Target, a Fic family protein from a Chitinophagaceae bacterium: MSSERTRIIQNLIQLNESIHYLSPGLTSLNRYKYKLKLTTVKRDKNLLQILLFKTIHSVTVVNRFNRLEVAKNCFLTERSDVLEGLHILQPLIQLSQTETATTARELLWDIEDHGLLNEPFTITQLKKILQQRRATIKTRLYLLLESGHAVRVGGNRKTGYLYKIVKLLS

Starting binder, a 69-residue minibinder: MTEEEWKFLMSLMKFVAVFEDLNDEERKLKIEVFEKQVKKFSDKDFFDRMGITLKIVEKVLKELKEAVK

The site is a helical, largely hydrophobic surface formed by target residues E4 to L22, S58 to V62 and E84 to L92. The binder meets it mainly with helices 1 and 3. All structures and binding effects here come from prediction, and none has been measured. Each step is compared with the parent sequence, meaning the best design up to that point.

## Step 1: F19D and E20Q

In helix 1, binder F19 rests on target I8, while binder E20 touches target E4, R5 and I8 and hydrogen-bonds to the R5 backbone. The variant comes out behind in the prediction, with no reliable binding pose. Glutamine should relieve the repulsion from target E4, but a charged aspartate beside I8 may cost more.

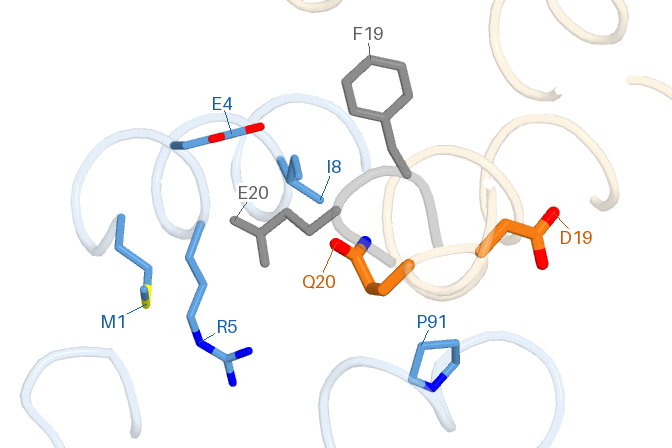
F19D and E20Q overlaid on the parent's pose near target E4, R5 and I8, with old side chains gray, new ones orange and target residues blue. Here and below, any dashes link polar atoms that lie close in one sampled model; the text counts only contacts that most of the models share.

## Step 2: F19I and I56F

Binder F19 covers target I8, and I56 in helix 3 lies against target Q14 and S18. This pair is expected to give a weaker binder, and its placement is uncertain. Both positions stay hydrophobic, so shape may be the problem at either.

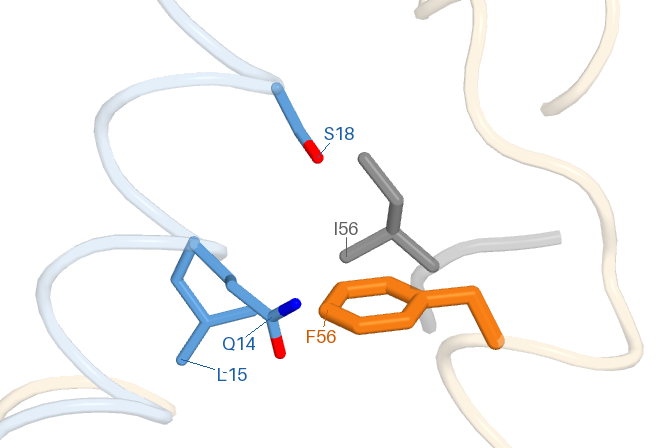
I56F beside target Q14, L15 and S18.

## Step 3: D21M and E63L

Binder D21 only grazes target P91, and binder E63 hydrogen-bonds to target N11. The prediction puts the variant behind, without a convincing pose. Leucine cannot make that hydrogen bond, though losing two surface charges could also matter.

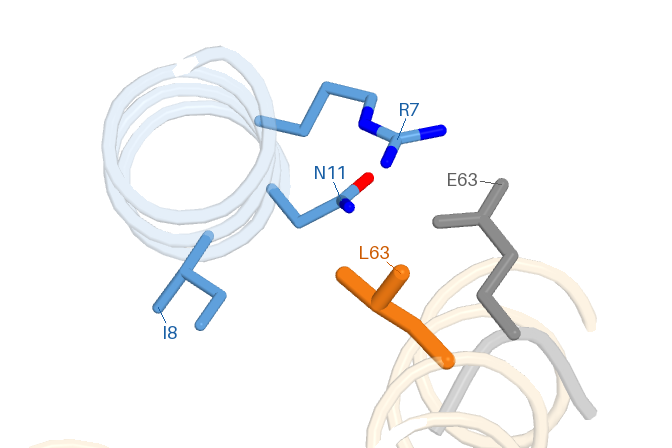
E63L near target R7, I8 and N11.

## Step 4: L9K and V57L

Binder L9 sits against target I19, while binder V57 just reaches target L15. The result is expected to be a much weaker binder. No dependable pose emerges; the lysine may put charge on a hydrophobic patch, or the larger leucine may crowd its neighbors.

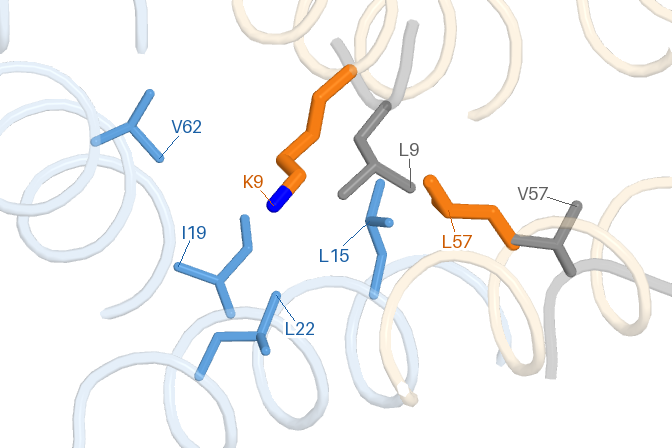
L9K and V57L with target L15, I19, L22 and V62.

## Step 5: I52P

Binder I52, early in helix 3, leans on target Y21. With proline, the design comes out far ahead in the prediction and becomes the parent sequence. P52 keeps that contact and binder I56 gains target L15 and Y21, although binder E20 leaves target I8. Proline restricts the backbone and may seat the helix more favorably.

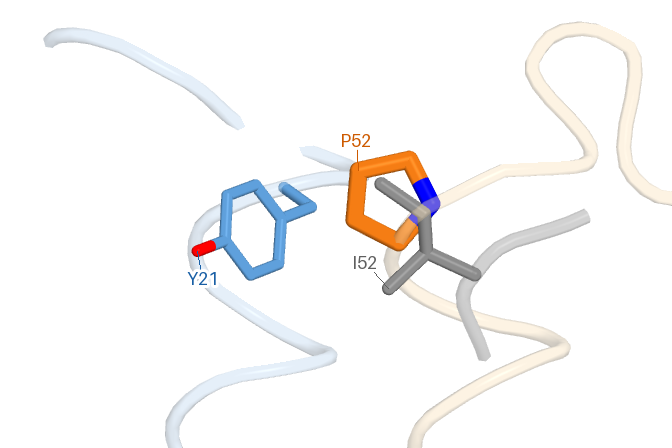
I52P against target Y21.

## Step 6: E5Q and L9A

Binder E5 has no persistent target contact, and L9 now only brushes target S18, I19 and L22. The variant falls far behind in the prediction. Q5 stays clear of the target, A9 touches target I19, and binder I56 loses target Y21. These small shifts hardly explain the drop, though leucine's bulk may support the surrounding packing.

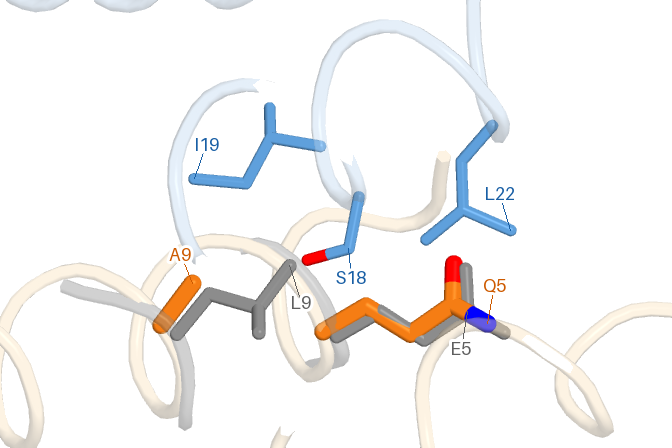
L9A and E5Q, shown with target S18, I19 and L22.

## Step 7: E63F

In this parent, binder E63 makes only glancing contact with target R7 and N11. The substitution is expected to make a weaker binder. F63 lies on target R7, and binder A17 and E20 gain target L92 and I8 respectively, but binder I56 loses target Y21. The contacts offer no clear explanation.

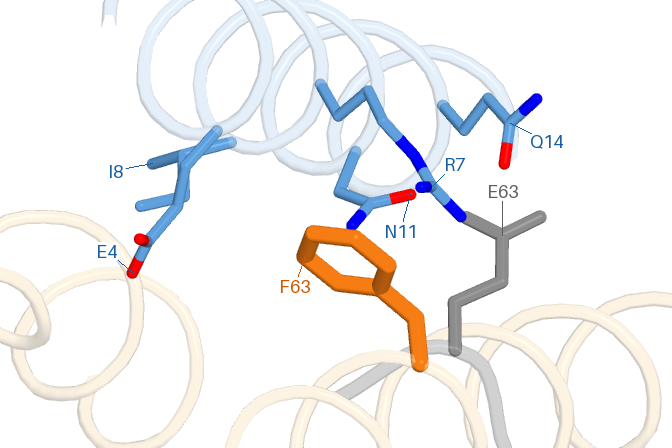
E63F among target E4, R7, I8, N11 and Q14.

## Step 8: T53V and E63F

Binder T53 touches target S18 and hydrogen-bonds to its backbone, while E63 skims target R7 and N11. This combination comes out ahead in the prediction, and both substitutions enter the parent sequence. V53 contacts target S18 and L22, and F63 covers target R7 and I8, although binder M1, W6 and V16 lose some packing.

Because E63F alone fell behind, T53V makes the difference here. Replacing threonine's hydroxyl with a methyl gives up the hydrogen bond but probably suits the hydrophobic surface around target L22.

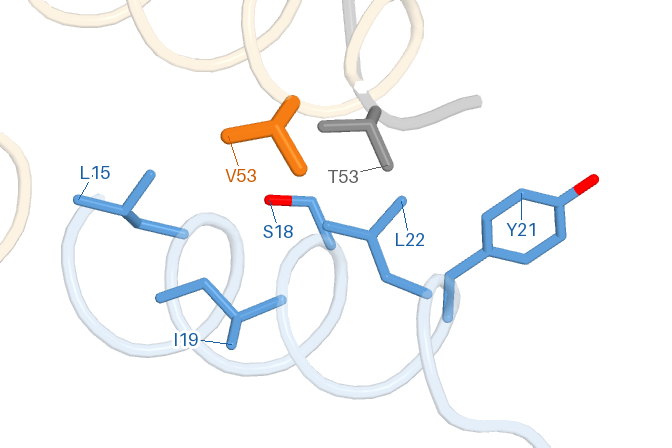
T53V with target S18, I19, Y21 and L22.

## Step 9: F19G and F63I

Binder F19 and F63 both touch target I8, and F63 also reaches target R7. A much weaker binder is expected, and the model finds no trustworthy pose. Removing both rings probably uncovers I8, and glycine may also loosen helix 1.

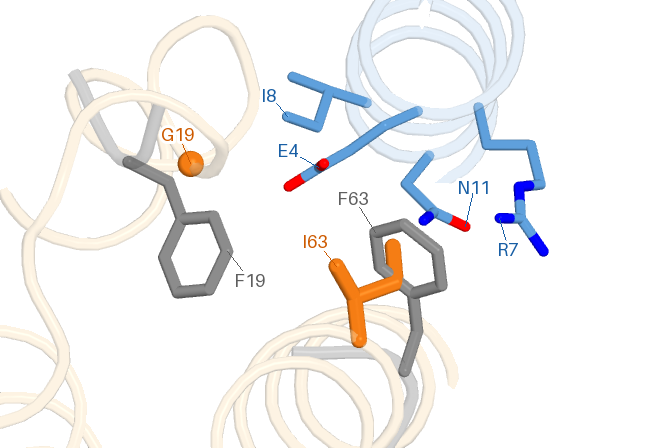
F63I and F19G overlaid on the parent's pose near target E4, R7, I8 and N11.

## Step 10: K14S and R49T

Binder K14 lies along target I88, and binder R49 has a marginal contact with target L22. In the prediction, this variant lands far behind. S14 scarcely reaches I88 and T49 grazes target Y21. Binder W6 shifts from target S58 and V59 toward I19, and binder M10 loses target E84. Lysine's long carbon chain may provide packing that serine cannot, but R49T could share the blame.

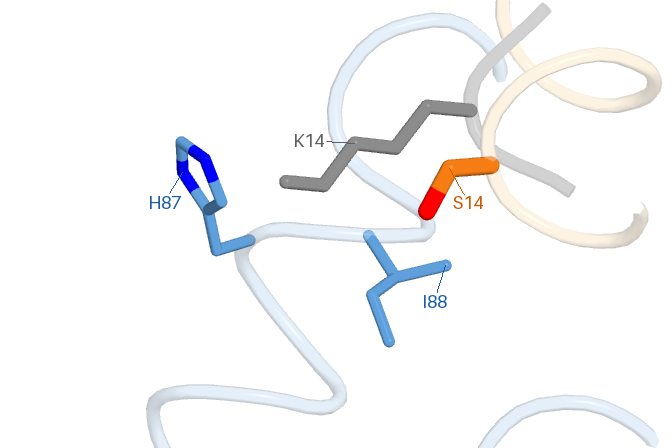
K14S beside target H87 and I88.

## Step 11: W6Y

Binder W6, in helix 1, spans target S58, V59 and V62. Tyrosine comes out behind in the prediction. It keeps only V62, and binder M10 loses target E84 and I88. A new salt bridge between binder K14 and target E84 apparently cannot replace the broad packing of the indole.

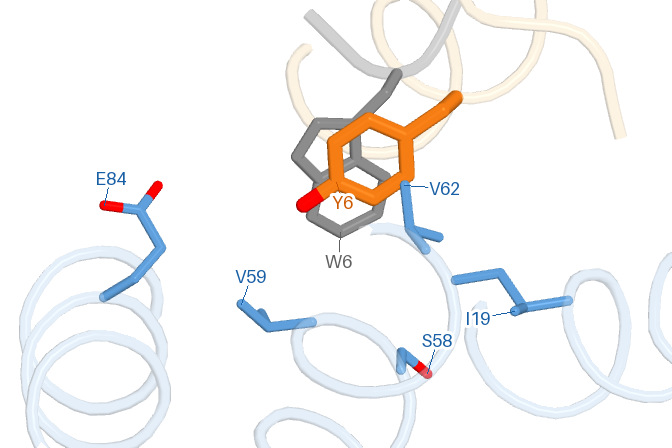
W6Y with target I19, S58, V59, V62 and E84.

## Step 12: V18Y and I56F

Binder V18 touches target P91, and binder I56 sits over target Q14, L15 and S18. The variant is expected to be a far weaker binder, with no credible pose. Either ring could crowd the interface; I56F has now fallen behind twice, but never on its own.

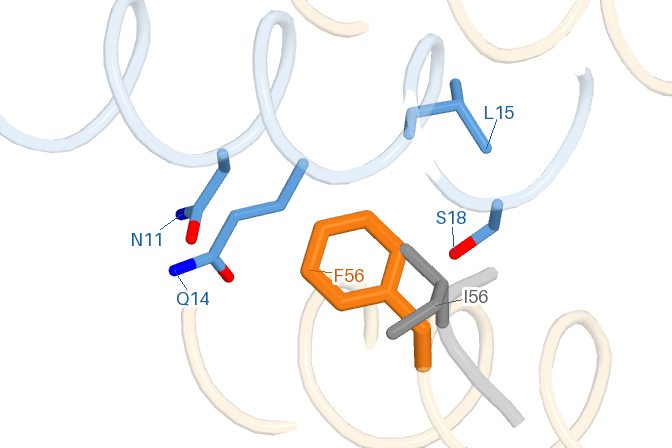
I56F near target N11, Q14, L15 and S18.

## Step 13: I56Y and V60T

Binder I56 contacts target Q14, L15 and S18, and binder V60, a helical turn away, touches target N11. The pair comes out ahead in the prediction and is carried forward. Y56 keeps Q14 and S18, so an aromatic ring can fit here. T60 adds a hydrogen bond to N11, and binder V53 gains target I19 while binder P52 loses target Y21. A valine-sized residue that can pair with asparagine is a plausible source of the gain, though neither substitution is isolated.

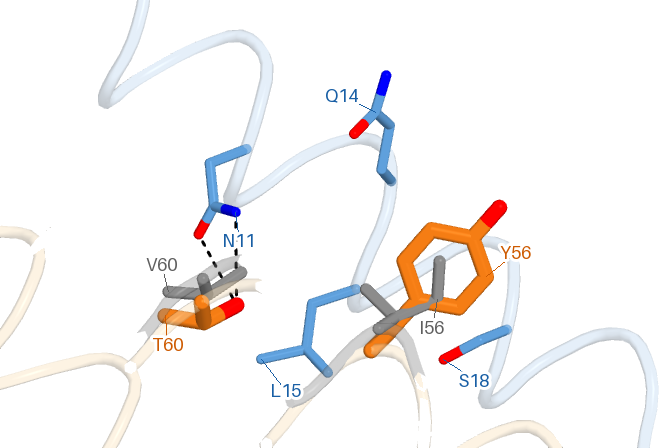
I56Y and V60T facing target N11, Q14, L15 and S18.

## Step 14: Y56V and K69Q

Binder Y56 rests on target Q14 and S18, while K69, at the binder's C terminus, has no lasting target contact. The variant is expected to be a stronger binder and becomes the parent sequence. V56 recovers target L15, binder P52 returns to target Y21, and binder K59 hydrogen-bonds to target Q14. Binder T60 keeps its hydrogen bond but packs less against target N11. Q69 stays off the interface, so a closer fit of valine is the likelier explanation, although the two changed together.

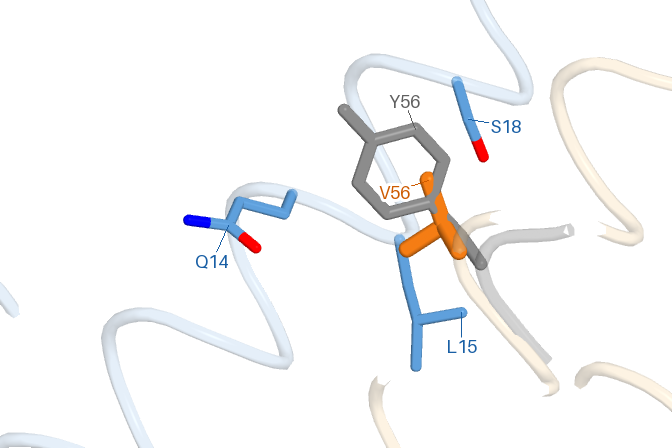
Y56V against target Q14, L15 and S18.

## Step 15: W6Y and M50A

Binder W6 covers target S58, V59 and V62, and binder M50 meets target L22. The prediction leaves this variant far behind. Y6 again holds only V62, binder M10 again loses target E84 and I88, and the hydrogen bond from binder K59 disappears. A50 still touches L22, but its smaller surface may add to the cost of losing tryptophan.

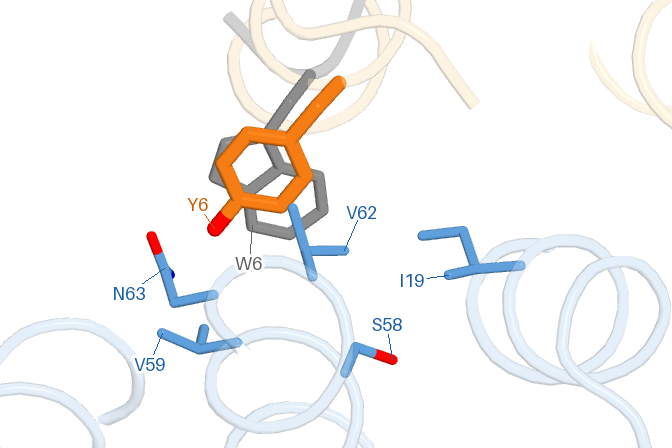
W6Y near target I19, S58, V59 and V62.

## Step 16: M10F

Binder M10 lies against target E84 and I88. With phenylalanine, the design is expected to be a weaker binder. F10 keeps I88 and reaches target S58, V59 and V62, while binder W6 gives up S58 and V59 and binder M13 loses I88. The ring seems to compete with its neighbors for the same surface.

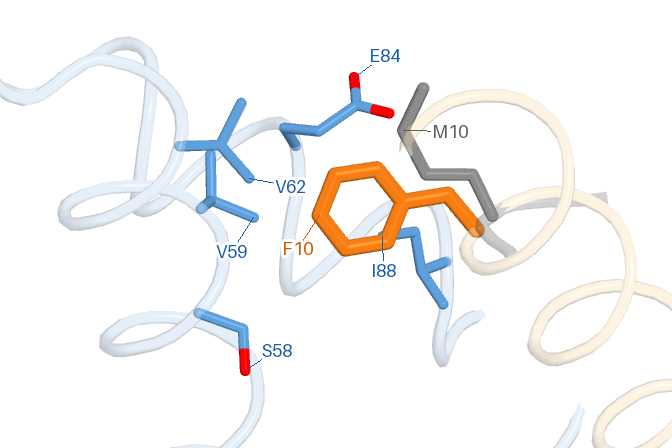
M10F among target S58, V59, V62, E84 and I88.

## What the target wants

The best design overall is the one from step 14: MTEEEWKFLMSLMKFVAVFEDLNDEERKLKIEVFEKQVKKFSDKDFFDRMGPVLKVVEKTLKFLKEAVQ

It carries I52P, T53V, I56V, V60T, E63F and K69Q, and comes out far ahead of the start in the prediction, with a confidently modelled interface.

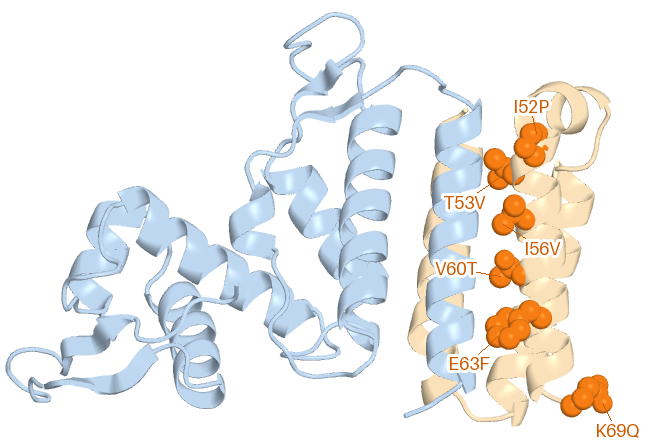
The final complex, with the target pale blue, the binder pale orange and side chains that differ from the start as orange spheres.

On binder helix 1, the predictions favor tryptophan at 6 over target S58, V59 and V62, with a flexible methionine at 10 beside target I88. Binder L9, M13, V16, A17 and V18 continue the hydrophobic face. Binder K14 and F19 also look worth keeping, though they are only changed in pairs.

On helix 3, the predictions favor compact side chains: proline at 52 against target Y21, valine at 53 near target L22 and, less certainly, valine at 56 over target L15. Polar groups fit where they have partners, as with binder K59 at target Q14 and binder T60 at target N11. Binder F63 covers target R7 and I8 but shows no benefit alone.

The predictions argue against shrinking binder W6 or putting a competing ring at position 10. With weaker evidence from paired substitutions, they also disfavor charge against target I8 or I19 and trimming the binder side chains that cover those residues.